# A minibinder for a Chloroflexota diphosphokinase

This site mixes nonpolar side chains with charged and polar groups, so a binder has to cover greasy surface while replacing the hydrogen bonds to water that it displaces. The target is 2-amino-4-hydroxy-6-hydroxymethyldihydropteridine diphosphokinase from Chloroflexota, and the binder is 72 residues long.

Target sequence: MDQSVEITLALGTNIGNKLQNLLSCLECINEQIGPIHKMSSIYQTEPWGNPNQDQFYNMVISGGTHLSPLALLRSLKNIETDLGRVTTEERYQPRIIDIDIIYYGNASINLSEPDLTIPHPFLQDREFVLIPLKEIQPLKLHPLLKYLPSELLNLLGEHPQTDIIMSSSGLINLQNS

Starting binder: MKFEEPRTFTLIFKAVGSDKEDQVSFIVESTEDLKIQIFNFFRGEASEETILEVYQTFLENGEEIVMTIPMN

Predicted complex (target, then binder):
């Protein structure tokens, strides 16, 4: 059976034009990884009024890919690098965008060189992953922990306030314009 | 074959075009799941010479037990 695998990716950015960084990343993913099936809203962990420079915008997407896990990792690393190269010197460069593989179908994979762990080893500890994940894949069980996103979020307990910066419908409208 | 509890299988392999051995681990609930995860990991690129060694690990009384799977 030569069909695509459903993947789940977490995107984060805390530098520069954060919205544009996410939009550029989504474009690269659609072109290089595969079709995007669902996009969460864009979230900010802390309330309005804090400096943008230190806060992350976070979102989660799902999509299909024909890439192997290792090829996927390499392609995502290339996207991170390409987006980081746009503006500055090459000496030492913080990444403009972080892309984490959350799920690759129902696989559980541990590879040490290069470092690749799927499901993402810390997703259950990160409200900025769990909240947008709950939005787009509310019925997706964690392949190892066997909990839904809502159940993982409950187990995490108290977490910082998160706010929606742009809704998923707003993102779809923006891309269609 | 479905396992009573999830098991970790580790493959020692050579990636296509590499002379270096690597390893990857899968946590699986059945032999069918293992086959699917191996297929997805290599996406049909593996030959018989790609996978060099297979072993499984599991915890017994909090201690890791390793059992090598014969390839022959």
């Amino acid at each position: 059976m030569d069909q695509s695998v459903e993947i789940t990716l977490a995107l984060g950015t805390n530098i520069g034009n954060k919205l544009q960084n996410l939009l550029s990343c989504l474009e690269c993913i659609n072109e290089q990884i595969g079709p995007i099936h669902k996009m969460s809203s864009i979230y900010q962990t802390e309330p309005w009024g804090n400096p943008n420079q230190d806060q992350f915008y976070n979102m989660v997407i799902s999509g299909g890919t024909h890439l192997s896990p290792l090829a996927l990792l390499r392609s995502l690393k290339n996207i991170e690098t390409d987006l980081g190269r746009v503006t500055t010197e090459e000496r030492y460069q913080p990444r403009i965008i972080d892309i984490d593989i959350i799920y690759y179908g129902n696989a559980s994979i541990n590879l040490s060189e290069p470092d690749l762990t799927i499901p993402h080893p810390f997703l259950q500890d990160r409200e900025f992953v769990l909240i947008p994940l709950k939005e787009i894949q509310p019925l997706k069980l964690h392949p190892l922990l066997k909990y839904l996103p809502s159940e993982l979020l409950n187990l995490l307990g108290e977490h910082p306030q998160t706010d929606i910066i742009m809704s998923s419908s707003g993102l779809i409208n923006l891309q269609n314009s | 074959m479905k396992f009573e509890e999830p098991r970790t299988f580790t493959l020692i392999f050579k990636a296509v075009g590499s002379d270096k051995e690597d390893q990857v681990s899968f946590i699986v609930e059945s032999t069918e799941d293992l086959k699917i995860q191996i297929f997805n990991f290599f996406r049909g690129e593996a030959s018989e010479e790609t996978i060099l060694e297979v072993y499984q690990t599991f915890l017994e009384n909090g201690e890791e037990i390793v059992m090598t799977i014969p390839m022959n």

All structures and mutation effects here come from computational prediction, not measurement. Each trial makes one mutation in the incumbent, the best design so far.

## The binder's first helix and the following loop

Trial 1 is N40Y, in the first helix. The starting design has no reliable placement on the target, so Asn40 has no known partners. If N40Y is applied, predicted binding goes down. The variant cannot be placed either, which leaves the loss unexplained.

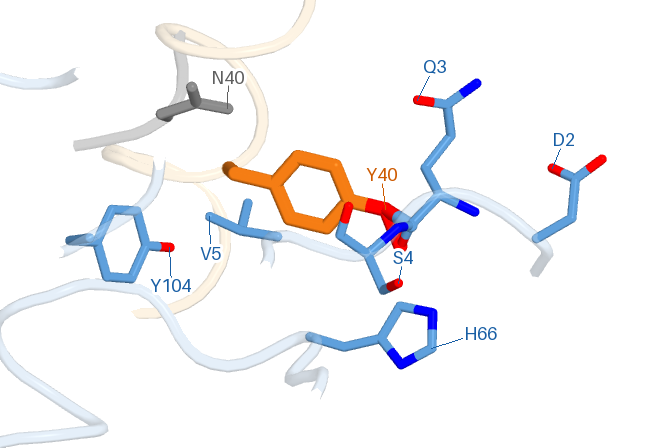
N40Y near target Gln3, Val5, His66 and Tyr104, with the old side chain gray, the new one orange and target residues blue. In every panel, a dashed line is a polar contact in that particular model; the text counts only contacts that most of the models share.

Trial 2, R43Q, removes the charge of loop residue Arg43, whose contacts are equally uncertain. As far as predicted binding goes, R43Q is detrimental. The charge may matter, but there is no dependable pose to show how.

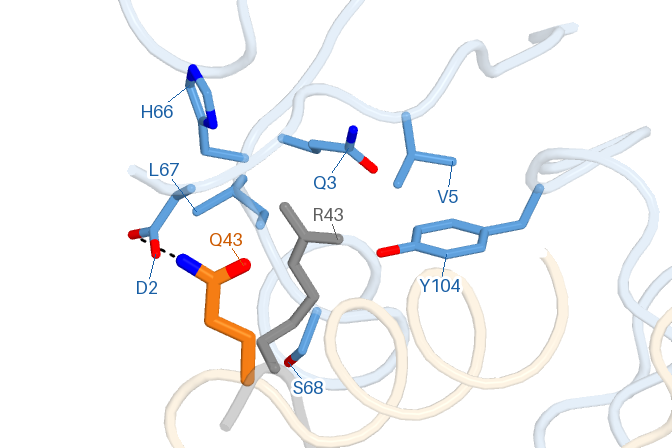
R43Q near target Asp2, Gln3, His66 and Ser68.

## The binder's second strand

Trial 3, S25L, puts a larger, nonpolar side chain in place of Ser25, which has no assignable partner. The S25L form is predicted to grip the target less tightly, and its position remains unresolved.

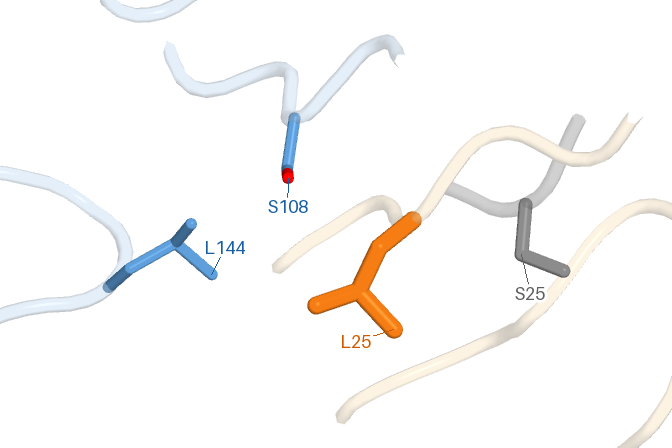
S25L near target Ser108 and Leu144, with the old binder overlaid on the new pose.

Trial 4, S25D, gives the same position a negative charge. With this mutation, computed binding falls, again without a trustworthy pose. Since both leucine and aspartate lose to serine, a small side chain may suit this spot.

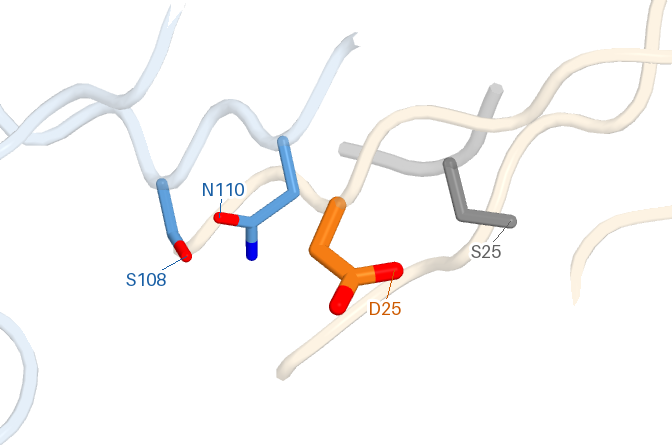
S25D near target Ser108 and Asn110, with the old binder overlaid on the new pose.

Trial 5, D22N, turns Asp22, also without defined contacts, into a neutral amide. For predicted binding, D22N is beneficial, and it enters the incumbent. The binder now has a credible pose, with Asn22 hydrogen bonding to the backbone of target Glu113. Removing a negative charge near that glutamate plausibly relieves repulsion.

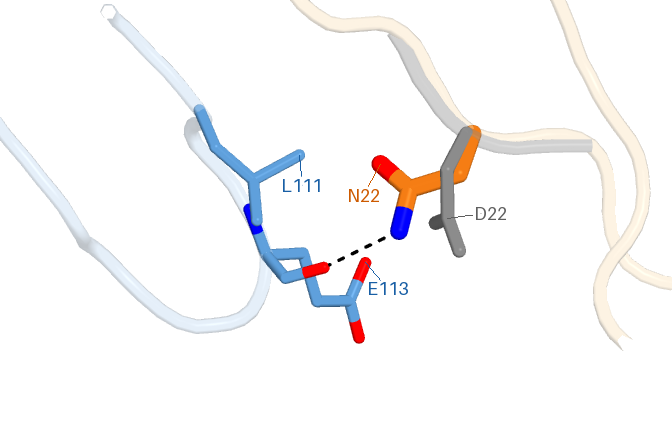
D22N near target Leu111 and Glu113.

Trial 6 is I27E. Binder Ile27 pairs its backbone with target Ser108 and rests against that residue and Leu144. The I27E form is expected to hold the target far less tightly. It loses any reliable placement, probably because a carboxylate is costly to bury beside leucine.

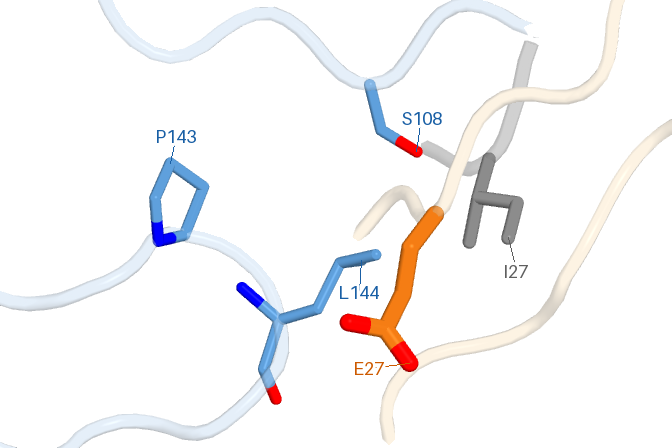
I27E near target Ser108, Pro143 and Leu144, with the variant overlaid on the earlier pose.

## The binder's second helix and the preceding loop

Trial 7, Y55F, removes the hydroxyl of Tyr55, a second-helix residue with no lasting target contact. If Y55F is applied, predicted binding rises sharply, making D22N+Y55F the incumbent.

Phe55 has no lasting contact either, but the binder moves. Its Ser18 and Lys20 reach target Glu113, and Asn22 trades its bond to Glu113 for contact with target Leu111. Binder Val24 leaves Leu111, and Ser25 loses its backbone bond to target Asn110. The effect seems indirect, perhaps arising from better packing inside the binder.

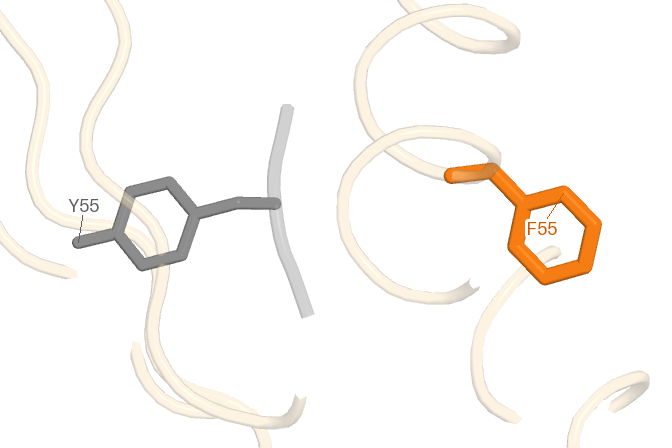
Y55F, with the old binder overlaid on the new pose and no target residue close enough to draw.

Trial 8 is E45F. Binder Glu45, in the loop, hydrogen bonds to target Ser68, lies against Leu70 and forms a salt bridge with Arg74. As far as modelled binding goes, E45F is strongly detrimental. No dependable pose remains, likely because a phenyl ring can replace neither polar interaction.

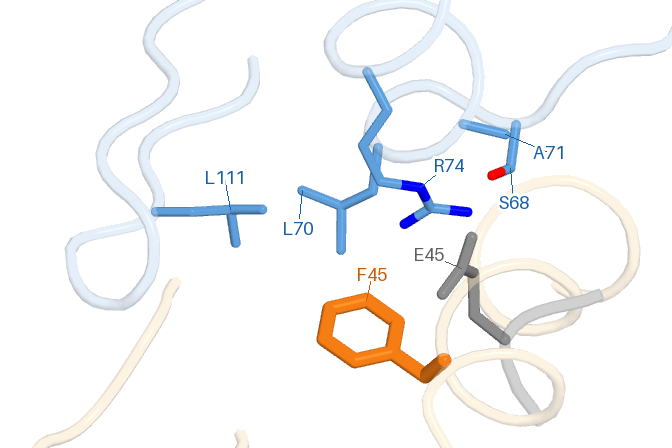
E45F near target Ser68, Leu70 and Arg74.

## The second strand and the loop leading into it

Trial 9, V24S, changes a binder strand residue that only grazes target Ser108 and Ile109. The V24S form is predicted to grip far less tightly. Ser24 meets target Leu111 as the strand slides, pairing binder Gln23 with target Ser112 and binder Ser25 with target Asn110. Valine favors strand geometry, so its value may lie in holding the strand's shape.

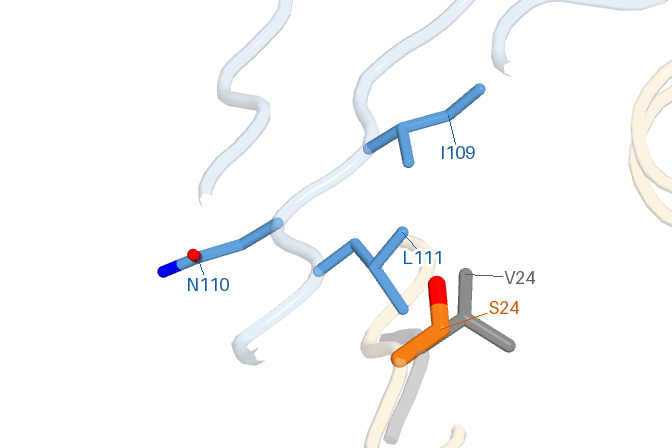
V24S near target Ile109, Asn110 and Leu111, with the old binder overlaid on the new pose.

Trial 10, K20N, shortens and neutralizes binder Lys20, a loop residue lying against target Ser112 and Glu113. With K20N applied, expected binding goes down. Asn20 finds no regular partner, and in the shifted pose binder Phe13 and Asn22 leave target Leu111. Asparagine may lack the necessary reach.

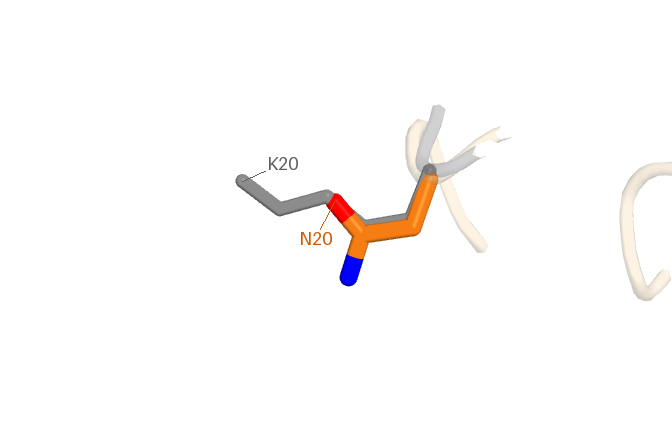
K20N, with the old binder overlaid on the new pose and no target residue within drawing range.

Trial 11, S18A, deletes the hydroxyl of binder Ser18, which hydrogen bonds to target Glu113. For computed binding, S18A is roughly neutral, and the incumbent keeps serine. Ala18 makes no persistent contact, but the pose adjusts so that binder Asn22 engages Glu113, which may compensate. Binder Gln23 pairs with target Ser112 here too, so that pairing need not mean a loss.

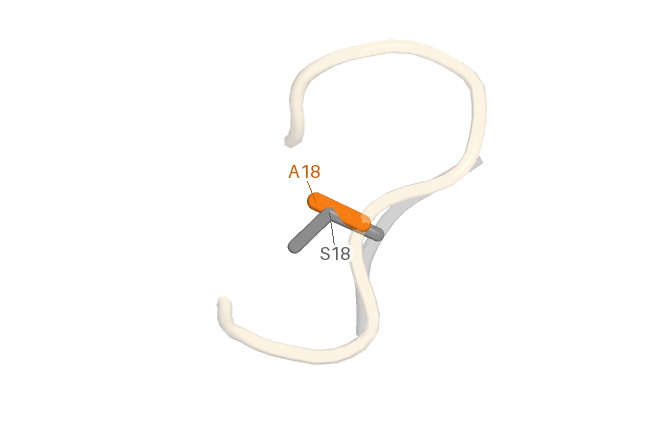
S18A, with the old binder overlaid on the new pose and no target residue near enough to show.

Trial 12, Q23N, shortens binder Gln23, whose backbone pairs with target Asn110. The Q23N form has a much weaker predicted grip. Asn23 pairs with target Ser112 instead, and binder Phe13 leaves target Leu111. New contacts, such as binder Ile27 with target Leu144, do not make up the difference. Asparagine's poor fit to strands is a possible cause.

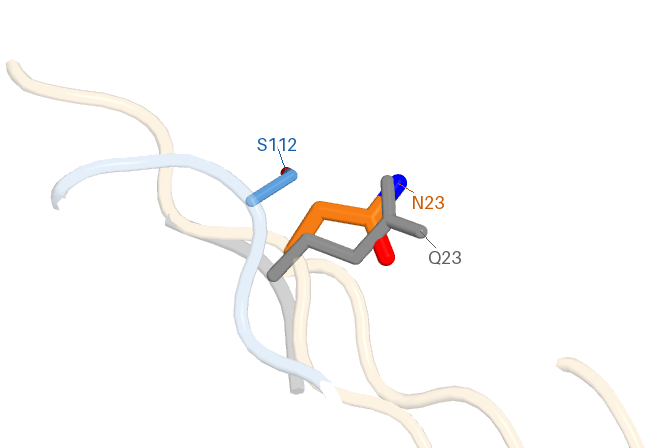
Q23N near target Ser112, with the old binder overlaid on the new pose.

Trial 13, K20R, keeps the positive charge of binder Lys20 beside target Ser112 and Glu113. If K20R is applied, predicted binding drops. Arg20 forms a salt bridge with Glu113, but the binder shifts, and Phe13 and Asn22 again leave target Leu111. Together with K20N, this suggests that lysine's shape supports the pose in a way that charge alone cannot.

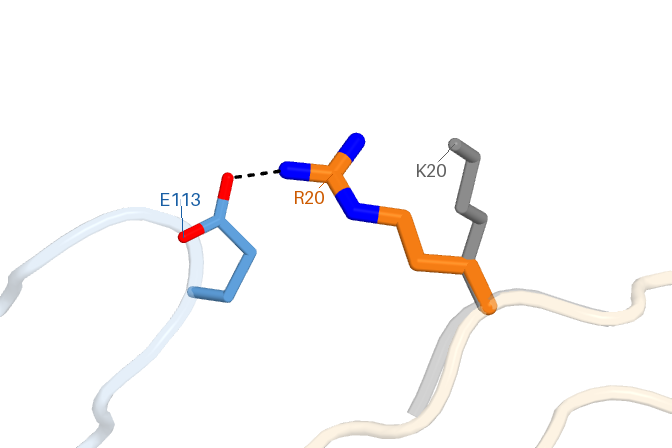
K20R near target Glu113, with the old binder overlaid on the new pose.

## Contacts with the target's N terminus and strand

Trial 14 is I36E, in the binder's first helix, where Ile36 touches target Gln3. In terms of predicted binding, I36E is detrimental. Glu36 keeps no stable contact, and the pose shifts, separating binder Phe13 from target Leu111. A charged side chain probably prefers water to this packing role.

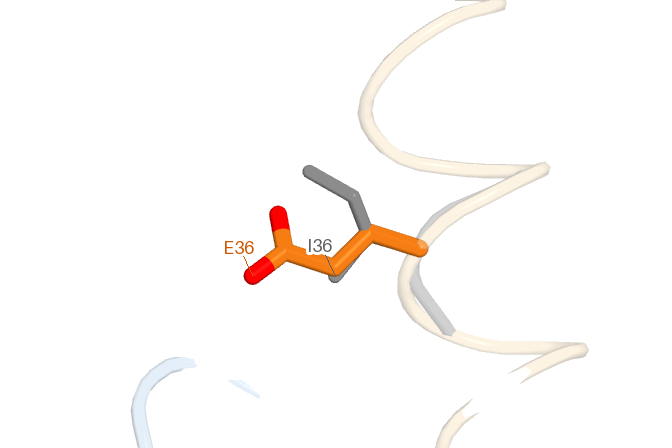
I36E, with the old binder overlaid on the new pose and no target residue close enough to draw.

Trial 15, Q23K, puts a long, positive side chain at binder Gln23, the backbone partner of target Asn110. The Q23K form is predicted to grip more tightly and becomes the incumbent. Lys23 keeps the same backbone bond, so contacts do not explain the gain. Lysine and glutamine may both support this strand better than asparagine, and the added charge may offset nearby acidic residues.

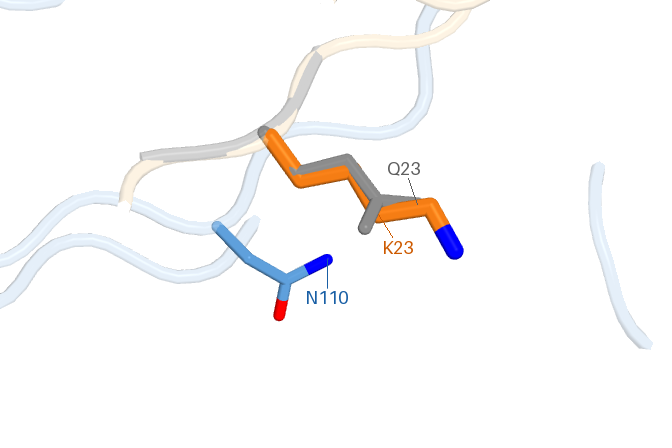
Q23K near target Asn110.

## The whole interface

The best design is D22N+Q23K+Y55F, which has a confidently modelled interface and far better predicted binding than the start.

Final binder: MKFEEPRTFTLIFKAVGSDKENKVSFIVESTEDLKIQIFNFFRGEASEETILEVFQTFLENGEEIVMTIPMN

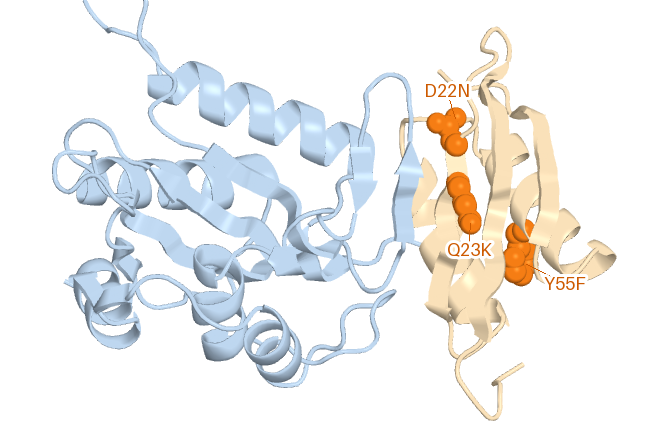
The final complex, with the target pale blue, the binder pale orange and the side chains of D22N+Q23K+Y55F as orange spheres.

The predictions favor a binder strand that pairs with the target's backbone, Lys23 with target Asn110 and Ser25 with target Ser108. Along it they prefer a neutral amide at 22, lysine at 23, valine at 24, small serine at 25 and nonpolar isoleucine at 27, beside target Pro143. Binder Phe13, Asn22 and Phe41 cover target Leu111, while binder Lys20 lies against target Ser112 and Glu113.

Elsewhere, the favored binder sets nonpolar Ile36 against target Met1 and Gln3, and compact Asn40 against target Val5. Its charged Arg43 and Glu45 form salt bridges with target Asp2 and Arg74, respectively. Away from the interface, phenylalanine is preferred to tyrosine at binder position 55.

The predictions argue against acidic residues at binder positions 22, 25, 27 and 36, against bulkier ones at 25 and 40, and against removing the charges at 43 and 45. They also disfavor asparagine at 23, serine at 24, and either asparagine or arginine at 20, even though arginine gains a salt bridge.